User: The target is a phage tail assembly protein from Kaustia mangrovi, possibly a single domain of it: MAPIEYTLLHPKEVSRGRTISTVTLRRPTGKDIRAIGNVRRLEDTDFLVKLVADMSGLELAVIDELDGEDVLALVERVSGFFDSAPARTSTS

The starting design is a 72-residue minibinder: SDEEDARQYNRGIKEMIDAQADFFRGLLDIQKNSPPGEQRRLTRKLARRHRRRARRILKRWNAFQAYLARKQ

Predicted structure:
Amino acid sequence: MAPIEYTLLHPKEVSRGRTISTVTLRRPTGKDIRAIGNVRRLEDTDFLVKLVADMSGLELAVIDELDGEDVLALVERVSGFFDSAPARTSTS
Amino acid sequence: SDEEDARQYNRGIKEMIDAQADFFRGLLDIQKNSPPGEQRRLTRKLARRHRRRARRILKRWNAFQAYLARKQ
């Protein structure tokens, strides 16, 4: 599945005159998948926010300031990478 | 088969992500739609439900990971 581009409902100004309006999510790597598989608790959202940050290339601080609906939409797109993954998965 | 194992792996990963997304969605819904005096109570109820779901998911995931380790 190709990288996904998502348009924020609420663009975020990250610095003077610089606003993020779109987020590109790269494909998850074996390292990302291993990090998910090592989760010991699902009661907080820290690993999910970190995964979104890693796949988007945005800093955690930026993700922390996005509108909650936009964060949820990004998480749902991350989940979409696993809907029909081919049997020939490879990890680097 | 290896194909079935790969599909099960992806289902497990997706299940964990989706549980977190559902929990996050529940928190947002409470913030947006509940009376201010009820938010703490509703959040505790949501957290308990999520905890039960999470325990089931992680139990299955850990069992599947052990199965994969034995195949190698």

Where do they meet?

Expert: The binder's first helix lies across a largely hydrophobic target surface that includes Ile33, Ile36, Leu48, Leu72 and Phe82, with polar contacts to Glu69, Glu76, Ser79 and Asp83. Its second helix meets the target at Gly37 and along the loop around Leu42. All structures and binding effects here, however believable, are computed rather than measured. Each design is compared with the parent, the best design so far.

User: What does p.Tyr9Lys do?

Expert: The modelled interaction is essentially unchanged, so the parent stays. Tyr9, early in the first helix, rests against target Ile33, which lysine only grazes. Binder Arg7 and Asn10 pick up contacts with target Ala85 and the Ser84 backbone, perhaps offsetting the loss.

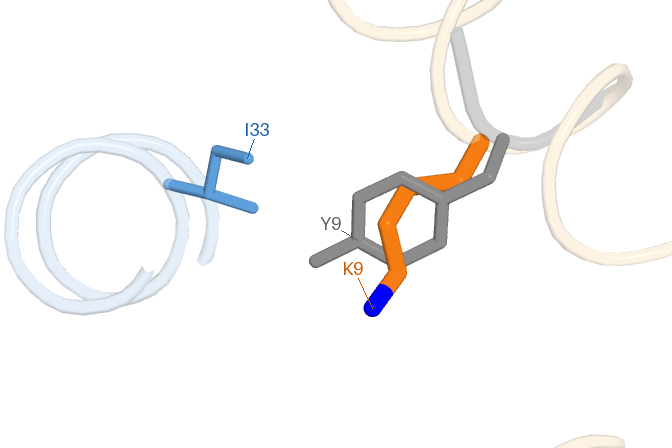
Substitution p.Tyr9Lys beside target Ile33, with the old side chain gray, the new one orange and target residues blue, as in all the close-ups. Each close-up shows one of several predicted models, with close polar atoms joined by dashes; some don't hold up in repeat predictions, and the text doesn't count them.

User: And p.Ala54Phe, in the second helix?

Expert: The calculation has no real preference, and alanine is kept. The ring extends this position's reach from target Leu42 to Val39 and Phe47. However, binder Gln20 and His50 lose their hydrogen bonds to the target loop's backbone, with Gln20 bonding to Thr45 instead, so the added packing may be merely a trade.

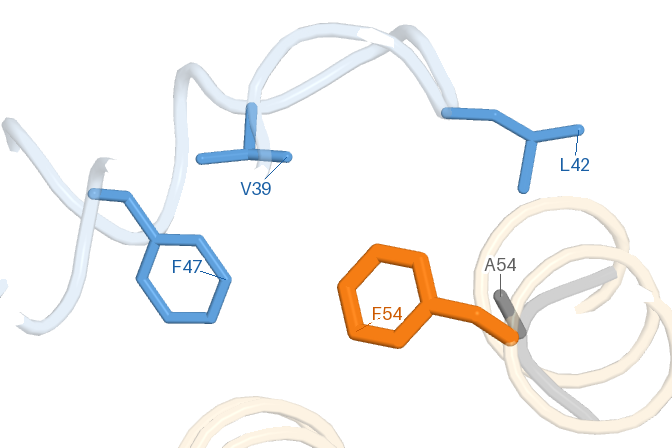
Substitution p.Ala54Phe with target Val39, Leu42 and Phe47.

User: How does p.Met16Ile fare?

Expert: It is predicted to bind more tightly and becomes the parent. In the first helix, Met16 touches target Ile36 and Leu42, while isoleucine keeps only Ile36. Elsewhere, binder Phe23 gains target Glu43, and binder Gln20 and Leu58 lose some packing. A less flexible side chain may cost less to hold in place, but the contacts alone do not explain the gain.

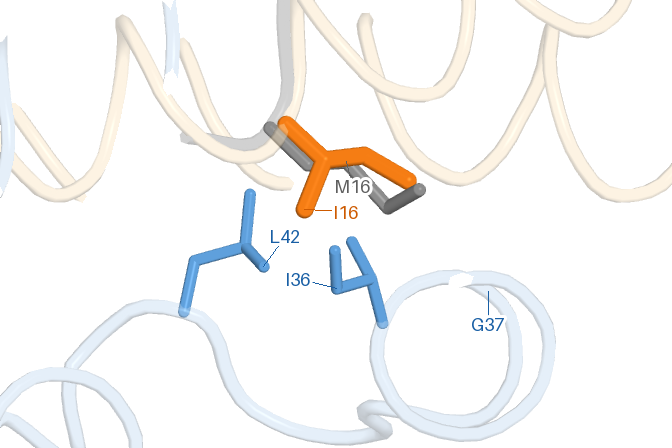
Substitution p.Met16Ile with target Ile36, Gly37 and Leu42.

User: What about p.Ala19Leu/p.Phe23Ile/p.Phe24Leu?

Expert: This design is strongly disfavored by the calculation. Along the first helix, Leu19 packs against target Leu42, which alanine hardly reaches, and Ile23 still meets Glu43 and Thr45. Leu24 touches Thr45 but gives up the phenylalanine's contacts with Val71 and Leu72, while binder His50 loses its hold on Leu42. Losing aromatic bulk is a plausible cause, though no single substitution can be blamed.

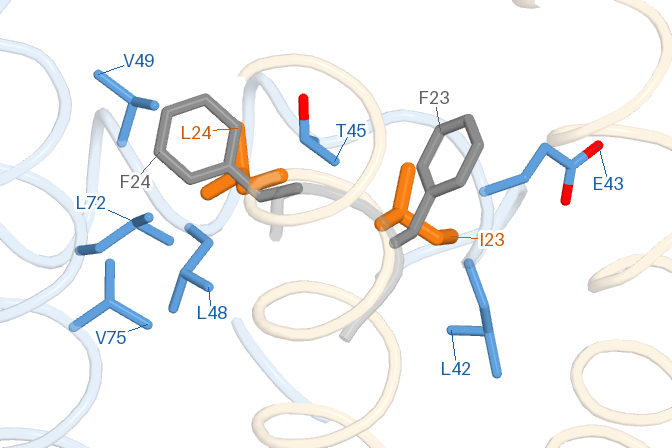
Substitutions p.Phe24Leu and p.Phe23Ile with target Glu43, Thr45, Leu72 and nearby residues.

User: What happens with p.Trp61Asn?

Expert: The modelled interaction gets weaker. From the second helix, Trp61 both hydrogen-bonds to the backbone of target Gly37 and lies against that residue. Asparagine preserves the bond without the packing, and other contacts shift around target Leu42. Glycine leaves its backbone exposed, which probably suits a broad, flat ring.

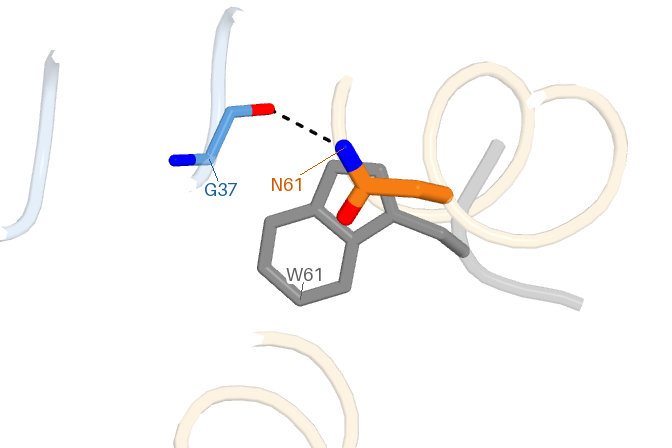
Substitution p.Trp61Asn with target Gly37.

User: What is the prediction for p.Ala21Asn?

Expert: It is far less likely to bind, by the model. Ala21, in the first helix, just brushes target Leu48, Leu72 and Val75. The asparagine design has no reliably predicted placement, so its contacts cannot be read. A larger, polar group may fit poorly against these hydrophobic residues.

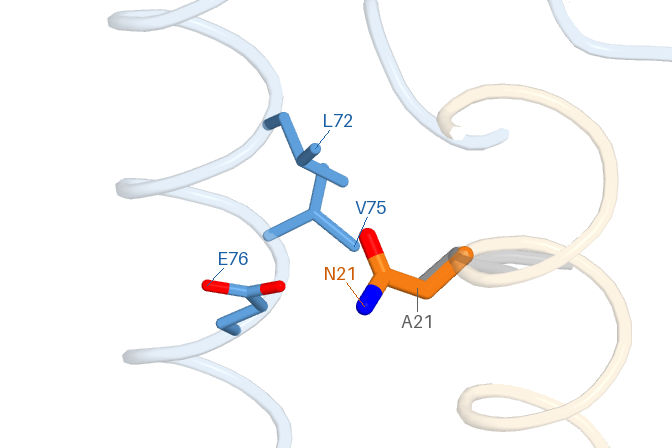
Substitution p.Ala21Asn, laid onto the parent's pose, with target Leu72, Val75 and Glu76.

User: And p.Ala21Phe at the same position?

Expert: Predicted binding is weaker than the parent's, though the drop is smaller than with asparagine. The ring packs against target Leu72, Val75 and Glu76, so added contact does not guarantee improvement. Both results suggest a close approach of the helices that suits a small side chain.

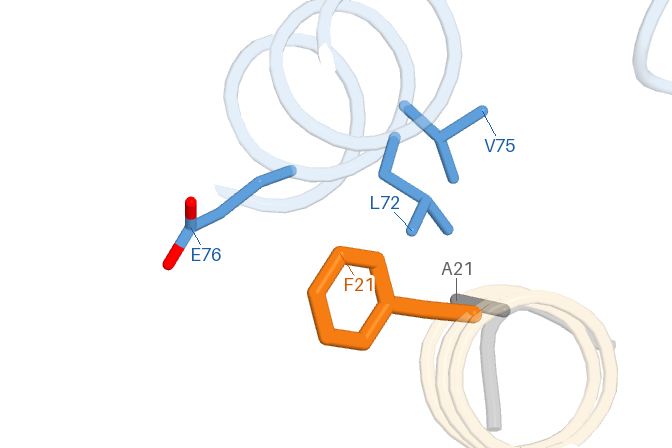
Substitution p.Ala21Phe with target Leu72, Val75 and Glu76.

User: What does the model make of p.Ile17Val?

Expert: It disfavors the substitution. Both residues reach from the first helix to target Ile36, Ser79 and Phe82, so the contact pattern offers no explanation. Valine is one carbon shorter and may fill the same space less snugly.

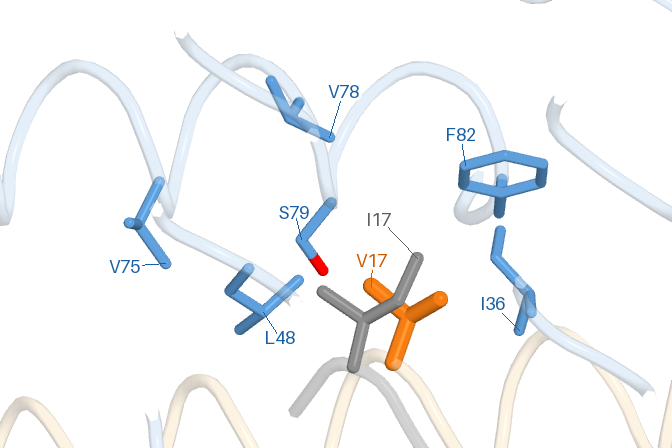
Substitution p.Ile17Val with target Ile36, Ser79, Phe82 and nearby residues.

User: How about p.Ile13Ala, one turn earlier?

Expert: The design is predicted to bind more weakly. Ile13 spans target Ile33, Ile36 and Phe82, whereas alanine no longer reaches Ile33. Binder Trp61 also loses its hydrogen bond to target Gly37. A methyl group is probably too small to cover this hydrophobic patch.

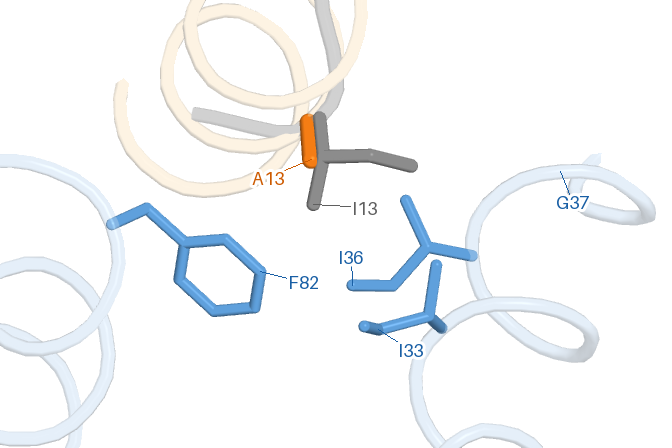
Substitution p.Ile13Ala with target Ile33, Ile36, Gly37 and Phe82.

User: What comes of p.Ile57Asp?

Expert: The modelled interaction weakens. Ile57, in the second helix, sits against target Leu42, but aspartate finds no stable partner. Binder Ile16 and Ile17 also shift from target Ile36 toward Phe47 and Leu48. A carboxylate is a poor neighbor for leucine and may unsettle the surrounding packing.

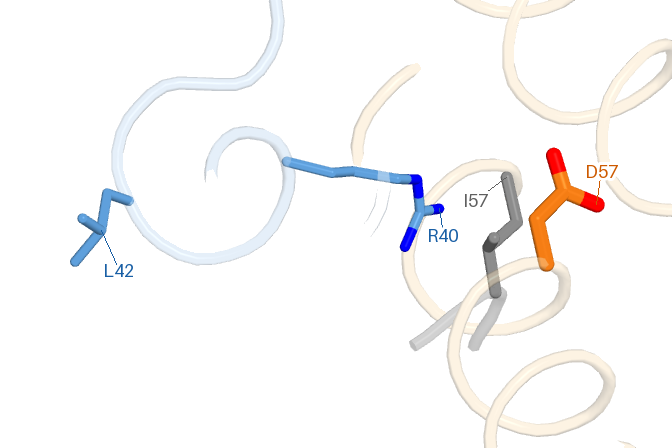
Substitution p.Ile57Asp with target Arg40 and Leu42.

User: And p.Phe23Val?

Expert: It is less likely to bind, by the model. Phe23 lies against target Glu43 and Thr45, while valine reaches only Thr45. Binder Lys14 gains a hydrogen bond to the backbone of target Ser79, apparently too little to make up for the ring.

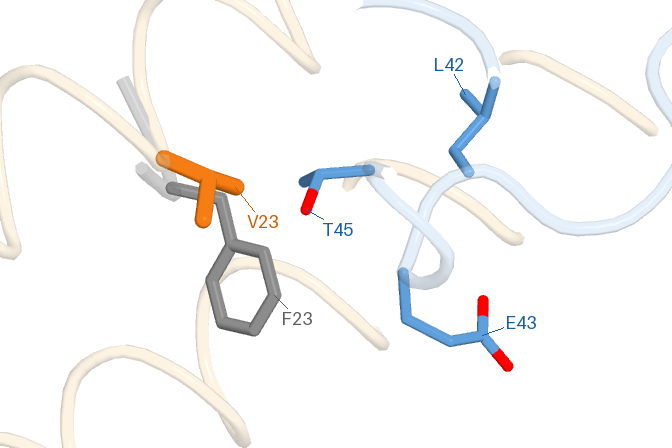
Substitution p.Phe23Val with target Leu42, Glu43 and Thr45.

User: How does p.Lys14Arg/p.Phe24Met/p.Ala54Ile compare?

Expert: It is predicted to bind much more weakly. Arg14, in the first helix, keeps lysine's hydrogen bond to target Ser79 and salt bridge to Asp83. Met24 exchanges target Val71 and Leu72 for Thr45 and Val75. Ile54 touches Leu42 as alanine does, but binder Ile57 loses that contact. The effects cannot be separated, although this is another large drop in a design lacking Phe24.

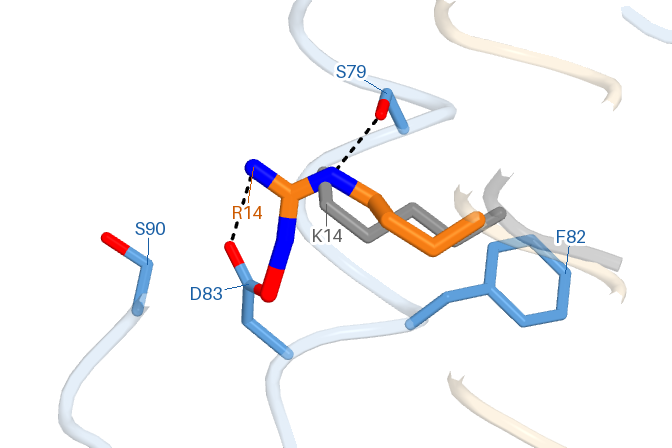
Substitution p.Lys14Arg with target Ser79, Phe82, Asp83 and Ser90.

User: What about p.Phe23Met?

Expert: The calculation disfavors it. Like valine, methionine retains target Thr45 and loses Glu43, and binder Ile57 also slips off target Leu42. Since neither a short branched chain nor a long flexible one matches phenylalanine, the ring's breadth seems to matter.

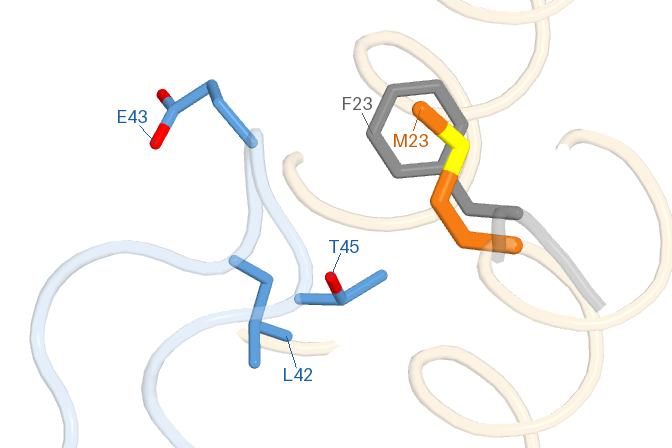
Substitution p.Phe23Met with target Leu42, Glu43 and Thr45.

User: What is the result of p.Tyr9Gln/p.Ile13Tyr/p.Gln20His?

Expert: The modelled interaction gets weaker. Gln9 loses target Ile33, while Tyr13 keeps isoleucine's partners. Midway along the first helix, Gln20 touches target Leu42 and Leu48; histidine adds Val39, Asp44, Phe47 and a hydrogen bond to the Arg41 backbone. The contacts do not account for the decline, and any of the substitutions could be responsible.

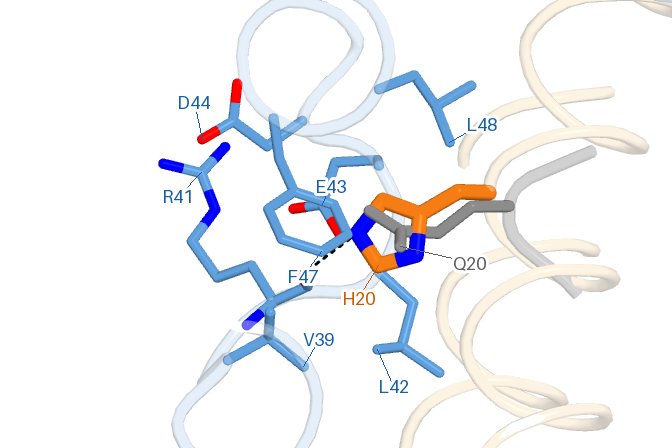
Substitution p.Gln20His with target Val39, Arg41, Leu42, Phe47 and nearby residues.

User: And p.Asn62Asp?

Expert: This design is favored by the calculation and becomes the parent. Asn62, in the second helix, has no lasting contact with the target, whereas aspartate forms a salt bridge with target Arg40. Binder Leu58 now packs against Arg40 too, and His50 gains a hydrogen bond to the target's Glu43 backbone. Adding a complementary charge with little change in size plausibly steadies this loop.

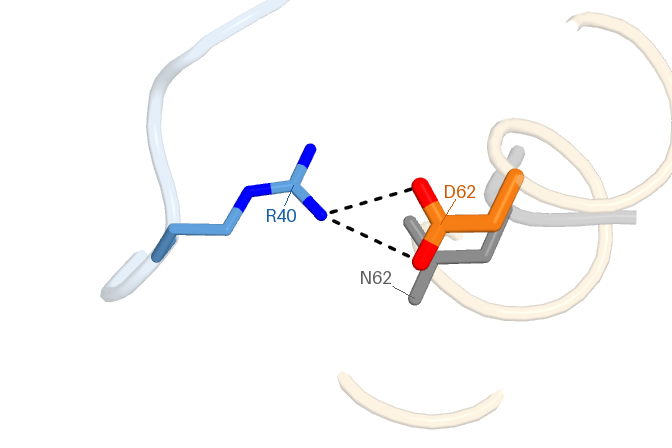
Substitution p.Asn62Asp with target Arg40.

User: What does p.Ala19Val/p.Gln20Met/p.Ile57Val do?

Expert: It is predicted to bind more tightly, and all its substitutions carry forward. Val19 packs against target Leu42, which alanine barely reaches. Met20 keeps glutamine's contacts with target Leu42 and Leu48 and adds Val39, Asp44 and Phe47. Val57, like isoleucine in the parent, only skims Leu42. Better hydrophobic coverage is a reasonable explanation, but no substitution is isolated, and Leu19 and His20 make similar contacts in disfavored designs.

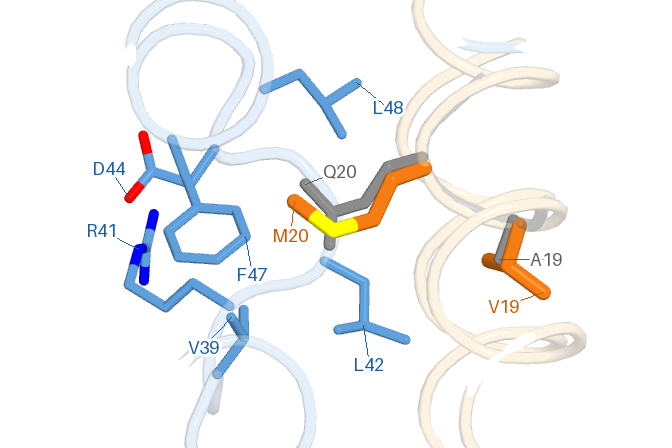
Substitutions p.Gln20Met and p.Ala19Val with target Val39, Leu42, Phe47, Leu48 and nearby residues.

User: Which design is best overall?

Expert: The one carrying p.Met16Ile/p.Ala19Val/p.Gln20Met/p.Ile57Val/p.Asn62Asp is strongly favored over the starting design, and its interface is modelled with confidence. Its sequence is: SDEEDARQYNRGIKEIIDVMADFFRGLLDIQKNSPPGEQRRLTRKLARRHRRRARRVLKRWDAFQAYLARKQ

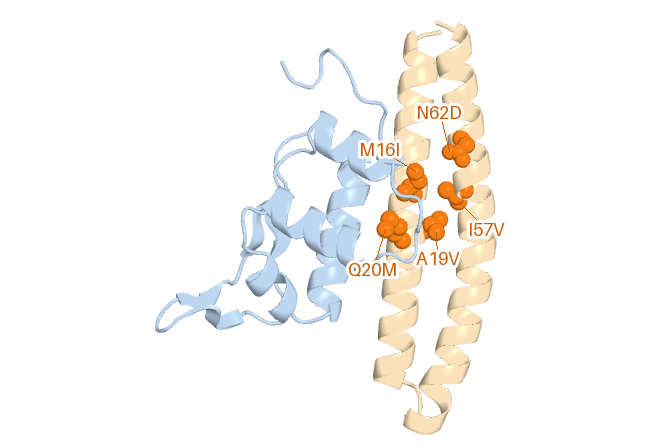
The final complex, with the target pale blue, the binder pale orange and side chains that differ from the start as orange spheres.

User: What does this target want from a binder?

Expert: The predictions favor a well-fitted hydrophobic face on the first helix. That means isoleucine at binder positions 13, 16 and 17, facing the target's Ile36 region, a small alanine at 21, and phenylalanine at 23 against target Glu43 and Thr45. Phe24, against target Val71 and Leu72, looks worth keeping, and Val19 and Met20 appear to suit the area around target Leu42, though these positions are only changed in combinations.

On the second helix, the predictions favor Trp61 over target Gly37, a nonpolar residue at 57, and Asp62 paired with target Arg40. The best design also retains the backbone hydrogen bonds of His50 and salt bridges from binder Lys14, Arg25 and Lys32 to target Asp83, Glu76 and Glu69, respectively, none tested alone. Positions 9 and 54 show some tolerance.

By the model, the changes to avoid are shrinking the side chains at 13, 17, 23 or 61, enlarging Ala21, and placing a negative charge at 57 beside target Leu42.